Target, a HicB family antitoxin (or one domain of it) from the Terrabacteria group: MRRSVNVRLVPEEDGRWMAEVPALPGCVTWGNTKEQAIERIREAIELYLEVLTEEGKPIPEDYSLC

Starting antibody Fv: VH: QVQLQESGPGLVKPSETLSLTCTVSGGSISRRPYFDGWIRQPPGKGLEWIGSIFRRRSADYNPSLKSRVTISVDTSKNQFSLKMNSMTAADTAVYYCARIRFSLGDGFPFHASAHFAYWGQGTLVTVSS VL: QSALTQPPSVSGAPGQRVAISCTGSSANIGFGFHVHWYQQLPRTAPKLLIYGNDNRASGVPDRFSGSQSGTSASLVITGLQPEDEADYFCQSYDLFLSAYVFGTGTKVTVL

Predicted complex (target, then binder):
């Protein structure tokens, strides 16, 4: 029982990759490769949700369906 | 509360490898929502981020140091470590370990919103020439 | 050239107000990355003072406040106390350097 989270990946002009999660405002990171950006965005999602939980803020509805 | 303590040699010869360990006490290294890192300060100068590690998974390094630096975590000992190869006199500094926390705000990424919430006391490392 | 620039020193008498600037660029503060502030007492480690531009860390008196505008940030100390004599550093992230960056540091002297 898990849900899909849309991750947007954009190659940057300097060869880096930007990754973001539109459902989690400001959950954005960069990597030197596409694979690194994906790894970093997974870590960012985990931390983002942990901070929301610690601060007592609601988890976005479309993510929390999992 | 949570305390961090650096340990390792205070003197390193040029071209050798620095190895430092940070021991966390008063709390678990696995506690959420924290991760861990290293910062250094040359005597009488400013602070430089060396790198950080997300638990036991991925590490992120200052690109100016990346080829020489490795950070690792040992959760069974409640410790994380720094190795830095090819030391030179320019690497003489006080080395701090720190616990890092992500802050929420206008939606910026955790790497860019992260701050160094708890610091160790620091350890002076001198690279003799 | 440092990514974040601070005045080398500021001073004030007890009870006065001092302000410390942190000047960045569009690659860091101006891109919208948060600014954090640290206090470093003589011969001690830095301690978190302000995080996320304007949030005080636990135990920090409310005479400390932070703000951010454009490419710059400011730390203000009102009601200056002798124990506030320390070095103060701002910190952010720089997109082009791919690194956390610290300001050049400001020594606050209490007269």
């Amino acid at each position: 029982m898990r849900r899909s989270v849309n991750v947007r990946l954009v190659p940057e002009e300097d060869g880096r990759w930007m990754a973001e999660v539109p459902a989690l405002p400001g959950c954005v990171t960069w990597g030197n490769t596409k694979e690194q950006a994906i790894e970093r965005i997974r870590e960012a999602i985990e931390l983002y949700l942990e901070v929301l939980t610690e601060e007592g803020k609601p988890i976005p509805e479309d993510y929390s369906l999992c | 509360q949570v305390q961090l303590q650096e340990s390792g040699p205070g003197l390193v010869k040029p071209s050798e490898t620095l190895s430092l360990t940070c021991t966390v006490s008063g709390g678990s290294i696995s506690r959420r929502p924290y991760f861990d890192g290293w910062i250094r300060q040359p005597p009488g100068k400013g602070l430089e981020w060396i790198g950080s590690i997300f638990r036991r998974r991925s590490a992120d390094y200052n690109p100016s140091l990346k080829s020489r630096v490795t950070i690792s975590v040992d959760t069974s000992k409640n410790q994380f470590s720094l190795k830095m190869n090819s030391m030179t006199a320019a690497d003489t500094a006080v080395y701090y370990c720190a616990r890092i926390r992500f802050s929420l705000g206008d939606g910026f990424p955790f790497h860019a919103s992260a701050h160094f919430a708890y610091w160790g006391q620091g350890t002076l490392v001198t690279v003799s020439s | 050239q440092s990514a974040l620039t601070q005045p080398p020193s500021v001073s004030g008498a007890p009870g006065q107000r001092v302000a410390i600037s942190c000047t960045g660029s569009s690659a860091n503060i101006g891109f919208g990355f948060h600014v954090h502030w640290y206090q470093q007492l003589p011969r001690t480690a830095p301690k978190l003072l302000i995080y996320g531009n304007d949030n005080r860390a636990s135990g920090v008196p409310d005479r400390f406040s932070g703000s951010q505008s454009g490419t710059s940030a400011s730390l203000v100390i009102t009601g200056l106390q002798p124990e506030d004599e320390a070095d103060y550093f701002c910190q952010s992230y720089d997109l082009f350097l791919s690194a956390y960056v610290f300001g050049t540091g400001t020594k606050v002297t209490v007269l």

Binder residues are marked HC (heavy chain) or LC (light chain) and numbered sequentially along each chain; unmarked residues are the target's. The site spans a helical face, where acidic E43, E46, E50 and E54 border hydrophobic L47, Y48, V51 and L52, and a strand surface bearing R16, V28, T29 and W30. Every structure and outcome here is computed, with nothing measured in a lab. The starting Fv is the initial working design.

## Variant 1

If HC R56S + HC A112S were the only change, would binding stay the same? No, it is predicted to decrease. Neither original residue touches the target steadily, yet the variant cannot be docked reliably. The contacts offer no explanation, and the working design stays.

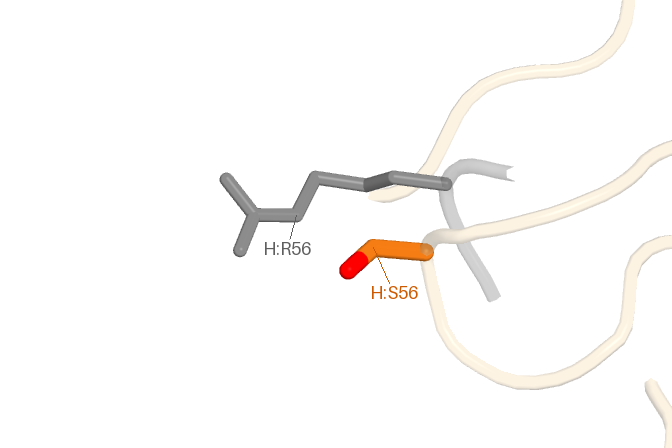
HC R56S, with no target residue near enough to draw; close-ups show old side chains gray, new ones orange and target residues blue. Each close-up shows one of several predicted models, with close polar atoms joined by dashes; the text goes by what most predictions agree on, which may be fewer bonds.

## Variant 2

Could HC F102L + HC A112S give a tighter hold? No, the predicted hold is looser. HC F102 rests against V51, and the smaller leucine may cover it less well. The variant's placement is uncertain, and the pair is dropped.

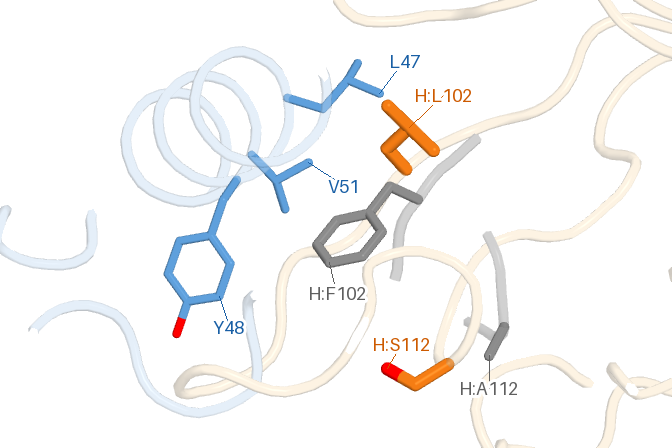
HC F102L + HC A112S overlaid on the earlier pose, beside L47, Y48 and V51.

## Variant 3

Does HC L104I + LC L95V help or hurt? It hurts predicted binding and is discarded. HC L104 nestles among Y48, V51 and L52, while LC L95 lies against R16 and W30. Both replacements branch nearer the backbone, which could alter their fit, but no dependable pose emerges to check this.

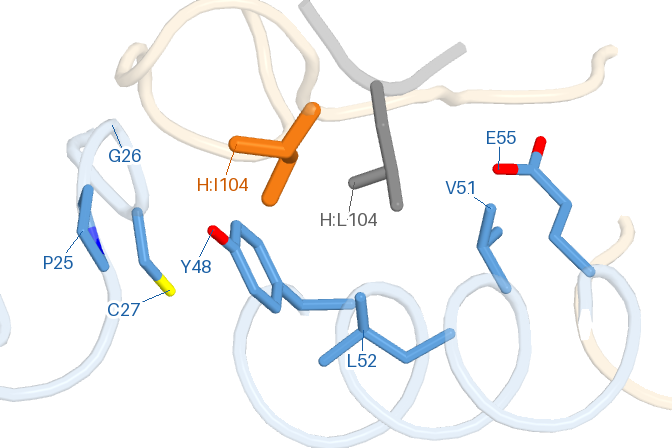
HC L104I overlaid on the earlier pose, near Y48, V51 and L52.

## Variant 4

With HC S58K + HC F110M + LC S98A, would binding be unchanged? No, it is expected to fall. The hydroxyls of HC S58 and LC S98 are removed from residues that hydrogen-bond to E43 and R16, and HC F110 loses its ring beside L47. Any of these could explain the unsettled pose. None is kept.

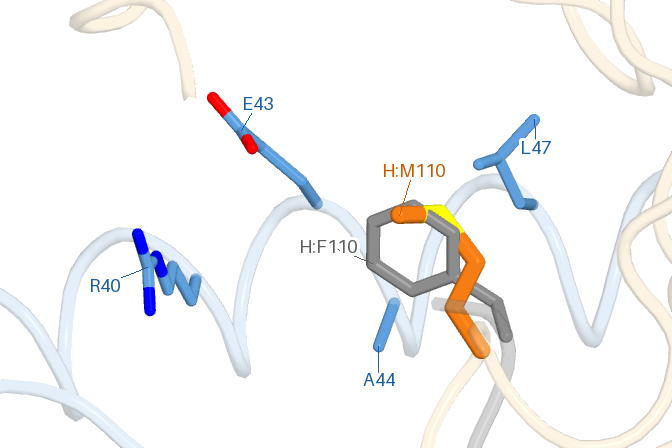
HC F110M overlaid on the earlier pose, near A44 and L47.

## Variant 5

Could HC R32V + HC F54L strengthen the grip? No, the modelled grip weakens, leaving the working design in place. Valine cannot reproduce the salt bridge from HC R32 to E50, and leucine offers less surface than HC F54 spreads over E43, E46 and L47. The variant finds no convincing position.

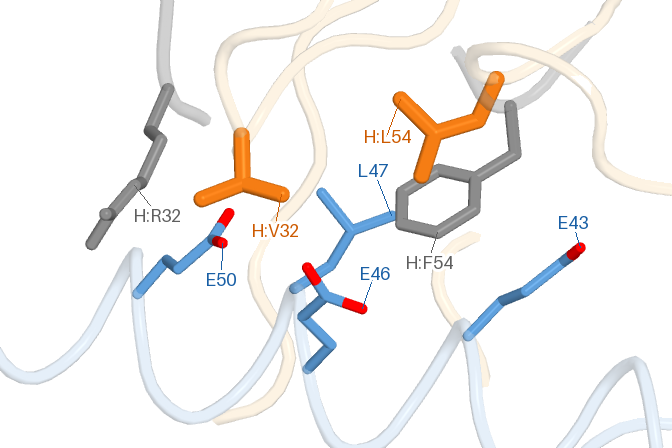
HC R32V + HC F54L overlaid on the earlier pose, with E43, E46, L47 and E50.

## Variant 6

Is HC A112S + LC L95V + LC S98D a help or a hindrance? A help to predicted binding, and this becomes the working design. LC D98 trades serine's hydrogen bond to R16 for one to N32 and a salt bridge with R40. LC V95 keeps the W30 contact and meets R16 through a backbone hydrogen bond. HC S112 still has no steady partner, and HC D60 now sits near like-charged E43.

The new charge pair is a plausible driver, since the other two substitutions also appear in poorer variants, though it is not tested alone.

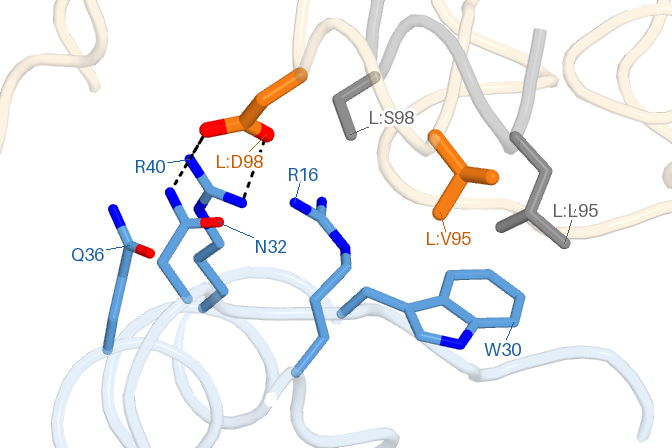
LC L95V + LC S98D with R16, W30, N32 and R40.

## Variant 7

Would HC P33A + HC F54Y leave binding as it is? No, predicted binding drops sharply, and the pair is rejected. HC P33 touches V51, and HC F54 lies across E43, E46 and L47. Alanine frees the backbone, while tyrosine adds a hydroxyl that may not fit. Without a trustworthy pose, their effects cannot be separated.

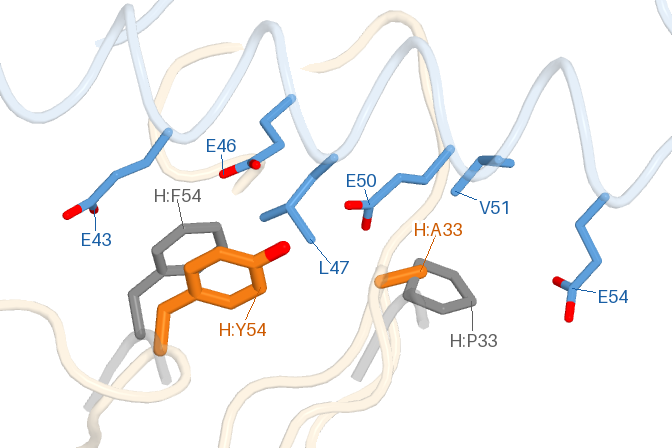
HC P33A + HC F54Y overlaid on the earlier pose, along E43, E46, L47 and V51.

## Variant 8

Could HC F54Y + HC D60E + HC H111Y tighten the hold? No, the computed hold is far looser, with no reliable docking. Glutamate preserves the charge that HC D60 presents to R40, and HC H111 only grazes T29 and R40. Suspicion falls on HC F54Y, shared with variant 7. Nothing carries forward.

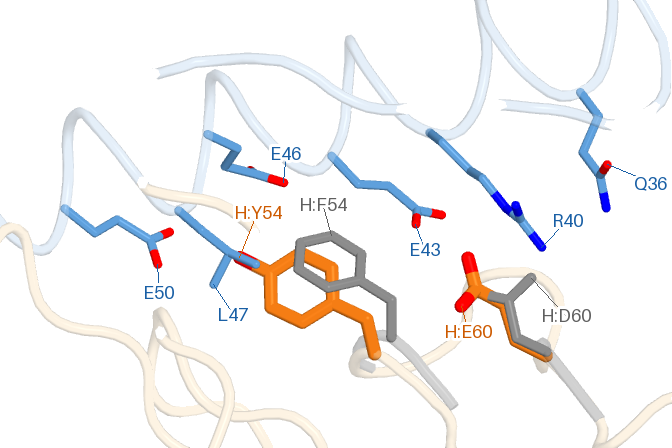
HC F54Y + HC D60E overlaid on the earlier pose, near R40, E43, E46 and L47.

## Variant 9

Does HC F102L + HC H111Y hurt or help? It hurts predicted binding greatly and is set aside. HC F102 now spans L47, Y48 and V51, so shrinking it while enlarging HC H111 may upset how CDR-H3 sits. The resulting arrangement is too uncertain to say.

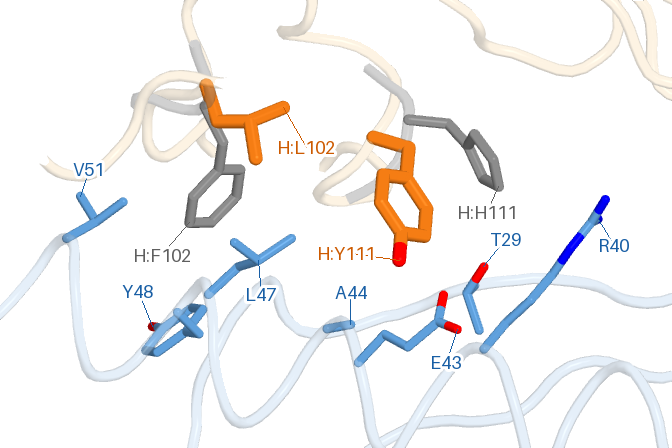
HC F102L + HC H111Y with T29, R40, L47, Y48 and V51.

## Variant 10

If only HC D60E + HC H111Y changed, would binding hold steady? No, it is predicted to decline, so the working design stands. HC E60 keeps the R40 salt bridge, and HC Y111 reaches A44. However, HC R101 loses its salt bridge with E54, and HC F102 leaves Y48 and V51, perhaps because tyrosine shifts the loop. Variant 8 differs only by HC F54Y and fares much worse, implicating that hydroxyl.

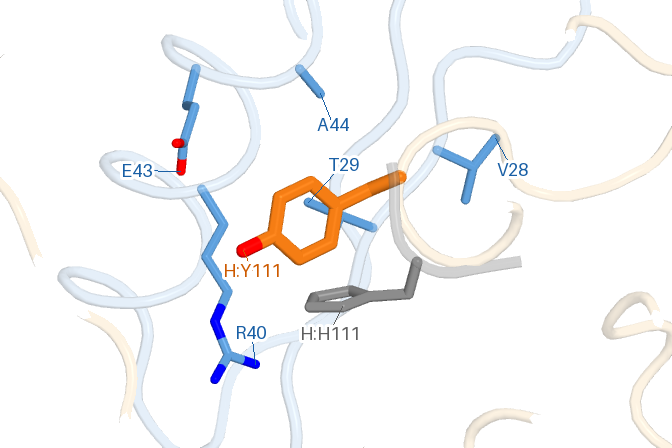
HC H111Y near T29, R40 and A44.

## Variant 11

Could HC H111V + LC Y93L make the hold tighter? Yes, the prediction is a tighter hold, and the working design takes both. HC V111 settles against T29, which histidine only brushed, while LC L93 gives up tyrosine's faint contact with R40. HC F110 gains V51 as HC F102 lets go of Y48 and V51. A compact side chain may suit the space beside T29, though the pair shares the credit.

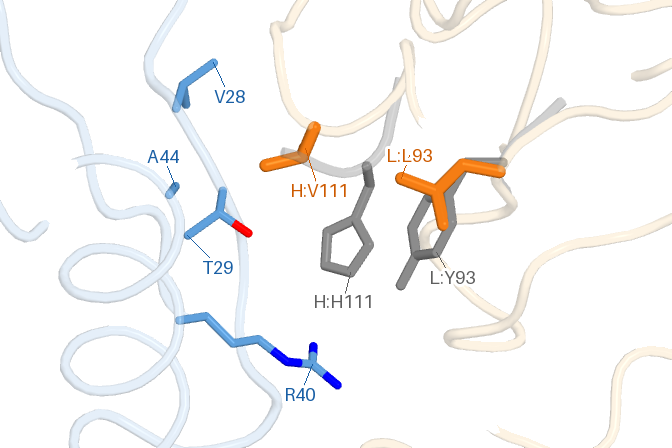
HC H111V + LC Y93L with V28, T29, R40 and A44.

## Variant 12

Would HC F110M + HC V111F aid or harm binding? It does great harm in the prediction and is not adopted. HC F110 covers L47, Y48 and V51, with a backbone-to-backbone hydrogen bond to G26. Flexible methionine may fill that space poorly, and phenylalanine may crowd T29, where HC V111 fits. No clear binding mode remains.

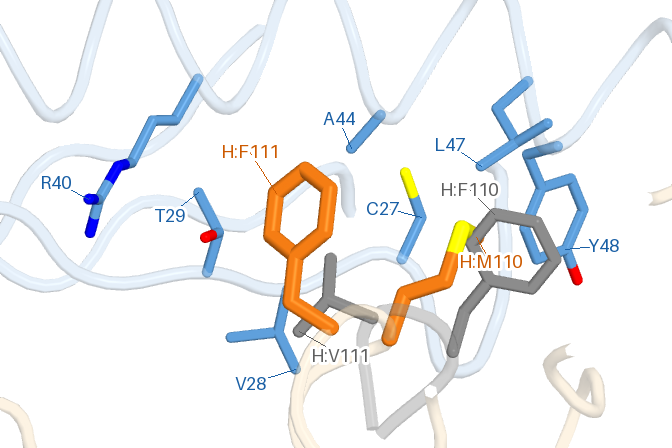
HC F110M + HC V111F near T29, L47 and Y48.

## Variant 13

With HC R57Q + HC L104M, would binding remain the same? No, it is expected to fall steeply, and neither is retained. Neutral glutamine cannot replace the salt bridge from HC R57 to E46. Methionine reshapes HC L104, which touches Y48, V51, L52 and E55. Either could account for the doubtful placement.

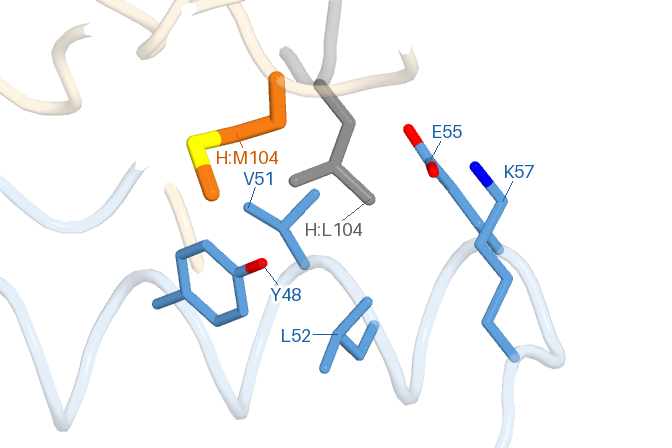
HC L104M beside Y48, V51, L52 and E55.

## Variant 14

Could HC F54N + HC F110Y + LC F33L improve the grip? No, the predicted grip is much looser, and the working design is unchanged. Three phenylalanines go at once: HC F54 and HC F110 on the helix around L47, and LC F33 on W30. More polar or smaller replacements probably suit these surfaces less, but no credible pose shows which matters.

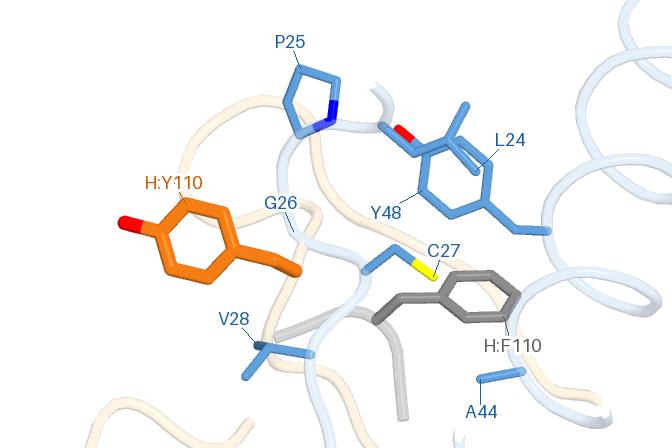
HC F110Y overlaid on the earlier pose, near G26, A44 and Y48.

## Variant 15

Does HC P33A + HC D60E help or hurt? It helps predicted binding, and both join the working design. Proline touches V51 and E54; HC A33 lies against E50 and V51 and forms a backbone hydrogen bond to E54, as HC R32 now does too. Alanine has the backbone NH that proline lacks, which may explain the gain. HC E60 keeps aspartate's R40 salt bridge and its proximity to E43. The earlier losses with these substitutions may therefore reflect their companions.

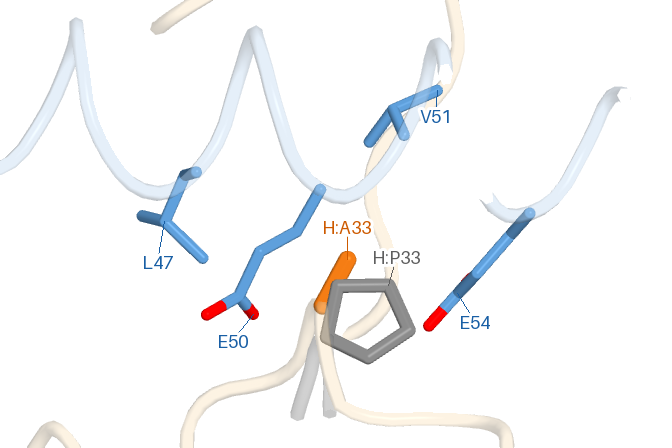
HC P33A with L47, E50, V51 and E54.

## Variant 16

Would binding stay level with HC F54Y + HC L104I + HC S113A? No, predicted binding falls heavily, and the variant is dropped. HC S113 has no lasting contact, but the other substitutions alter the packing at E43, E46 and L47 and at Y48, V51 and L52. As in every variant containing either one, the pose is unreliable.

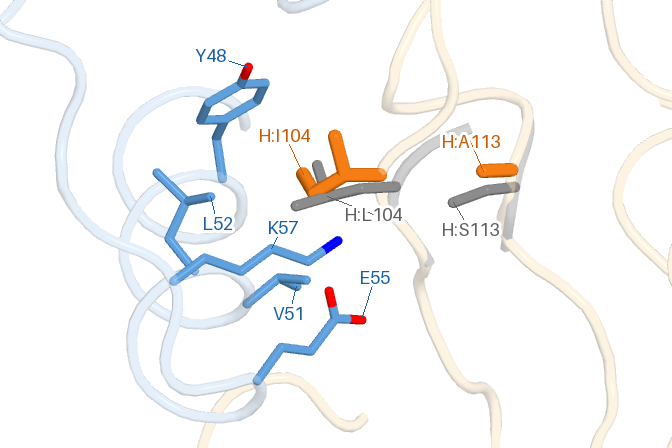
HC L104I + HC S113A with Y48, V51 and L52.

## The resulting design

Variant 15 is the best overall, with a confidently modelled interface and far better predicted binding than the start. It carries HC P33A + HC D60E + HC H111V + HC A112S + LC Y93L + LC L95V + LC S98D.

Its sequence: VH: QVQLQESGPGLVKPSETLSLTCTVSGGSISRRAYFDGWIRQPPGKGLEWIGSIFRRRSAEYNPSLKSRVTISVDTSKNQFSLKMNSMTAADTAVYYCARIRFSLGDGFPFVSSAHFAYWGQGTLVTVSS VL: QSALTQPPSVSGAPGQRVAISCTGSSANIGFGFHVHWYQQLPRTAPKLLIYGNDNRASGVPDRFSGSQSGTSASLVITGLQPEDEADYFCQSLDVFLDAYVFGTGTKVTVL

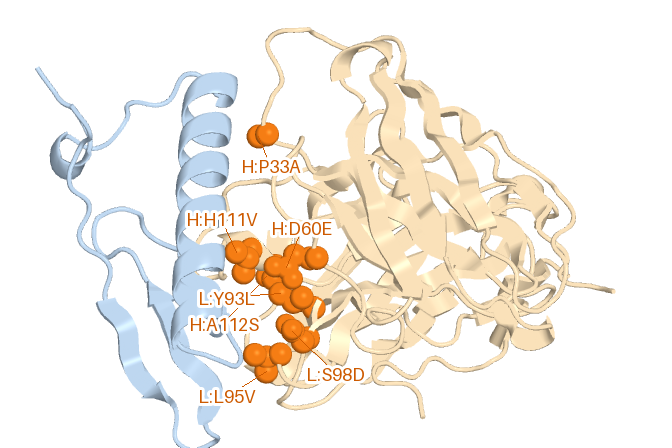
The final complex, with the target pale blue, the binder pale orange and side chains that differ from the start as orange spheres.

## What this target wants

The predictions favor hydrophobic cover over L47, Y48, V51 and L52, supplied by phenylalanines at HC 35, 54, 102 and 110 and leucine at HC 104. On the strands, they favor HC P109, LC F31, LC F33 and LC V95 around W30, with compact HC V111 against T29.

Around this core, the favored design matches charges: HC R32 with E50, HC R57 with E46, and acidic HC E60 and LC D98 with R40. HC S58 hydrogen-bonds to E43, and alanine at HC 33 accompanies backbone bonding to E54.

The predictions argue against tyrosine at HC 54 and aromatic bulk at HC 111. Every variant that replaces HC F54, HC F102, HC L104 or HC F110, or removes either paired arginine, also fares worse. Since substitutions always come in groups, most of these preferences remain inferences.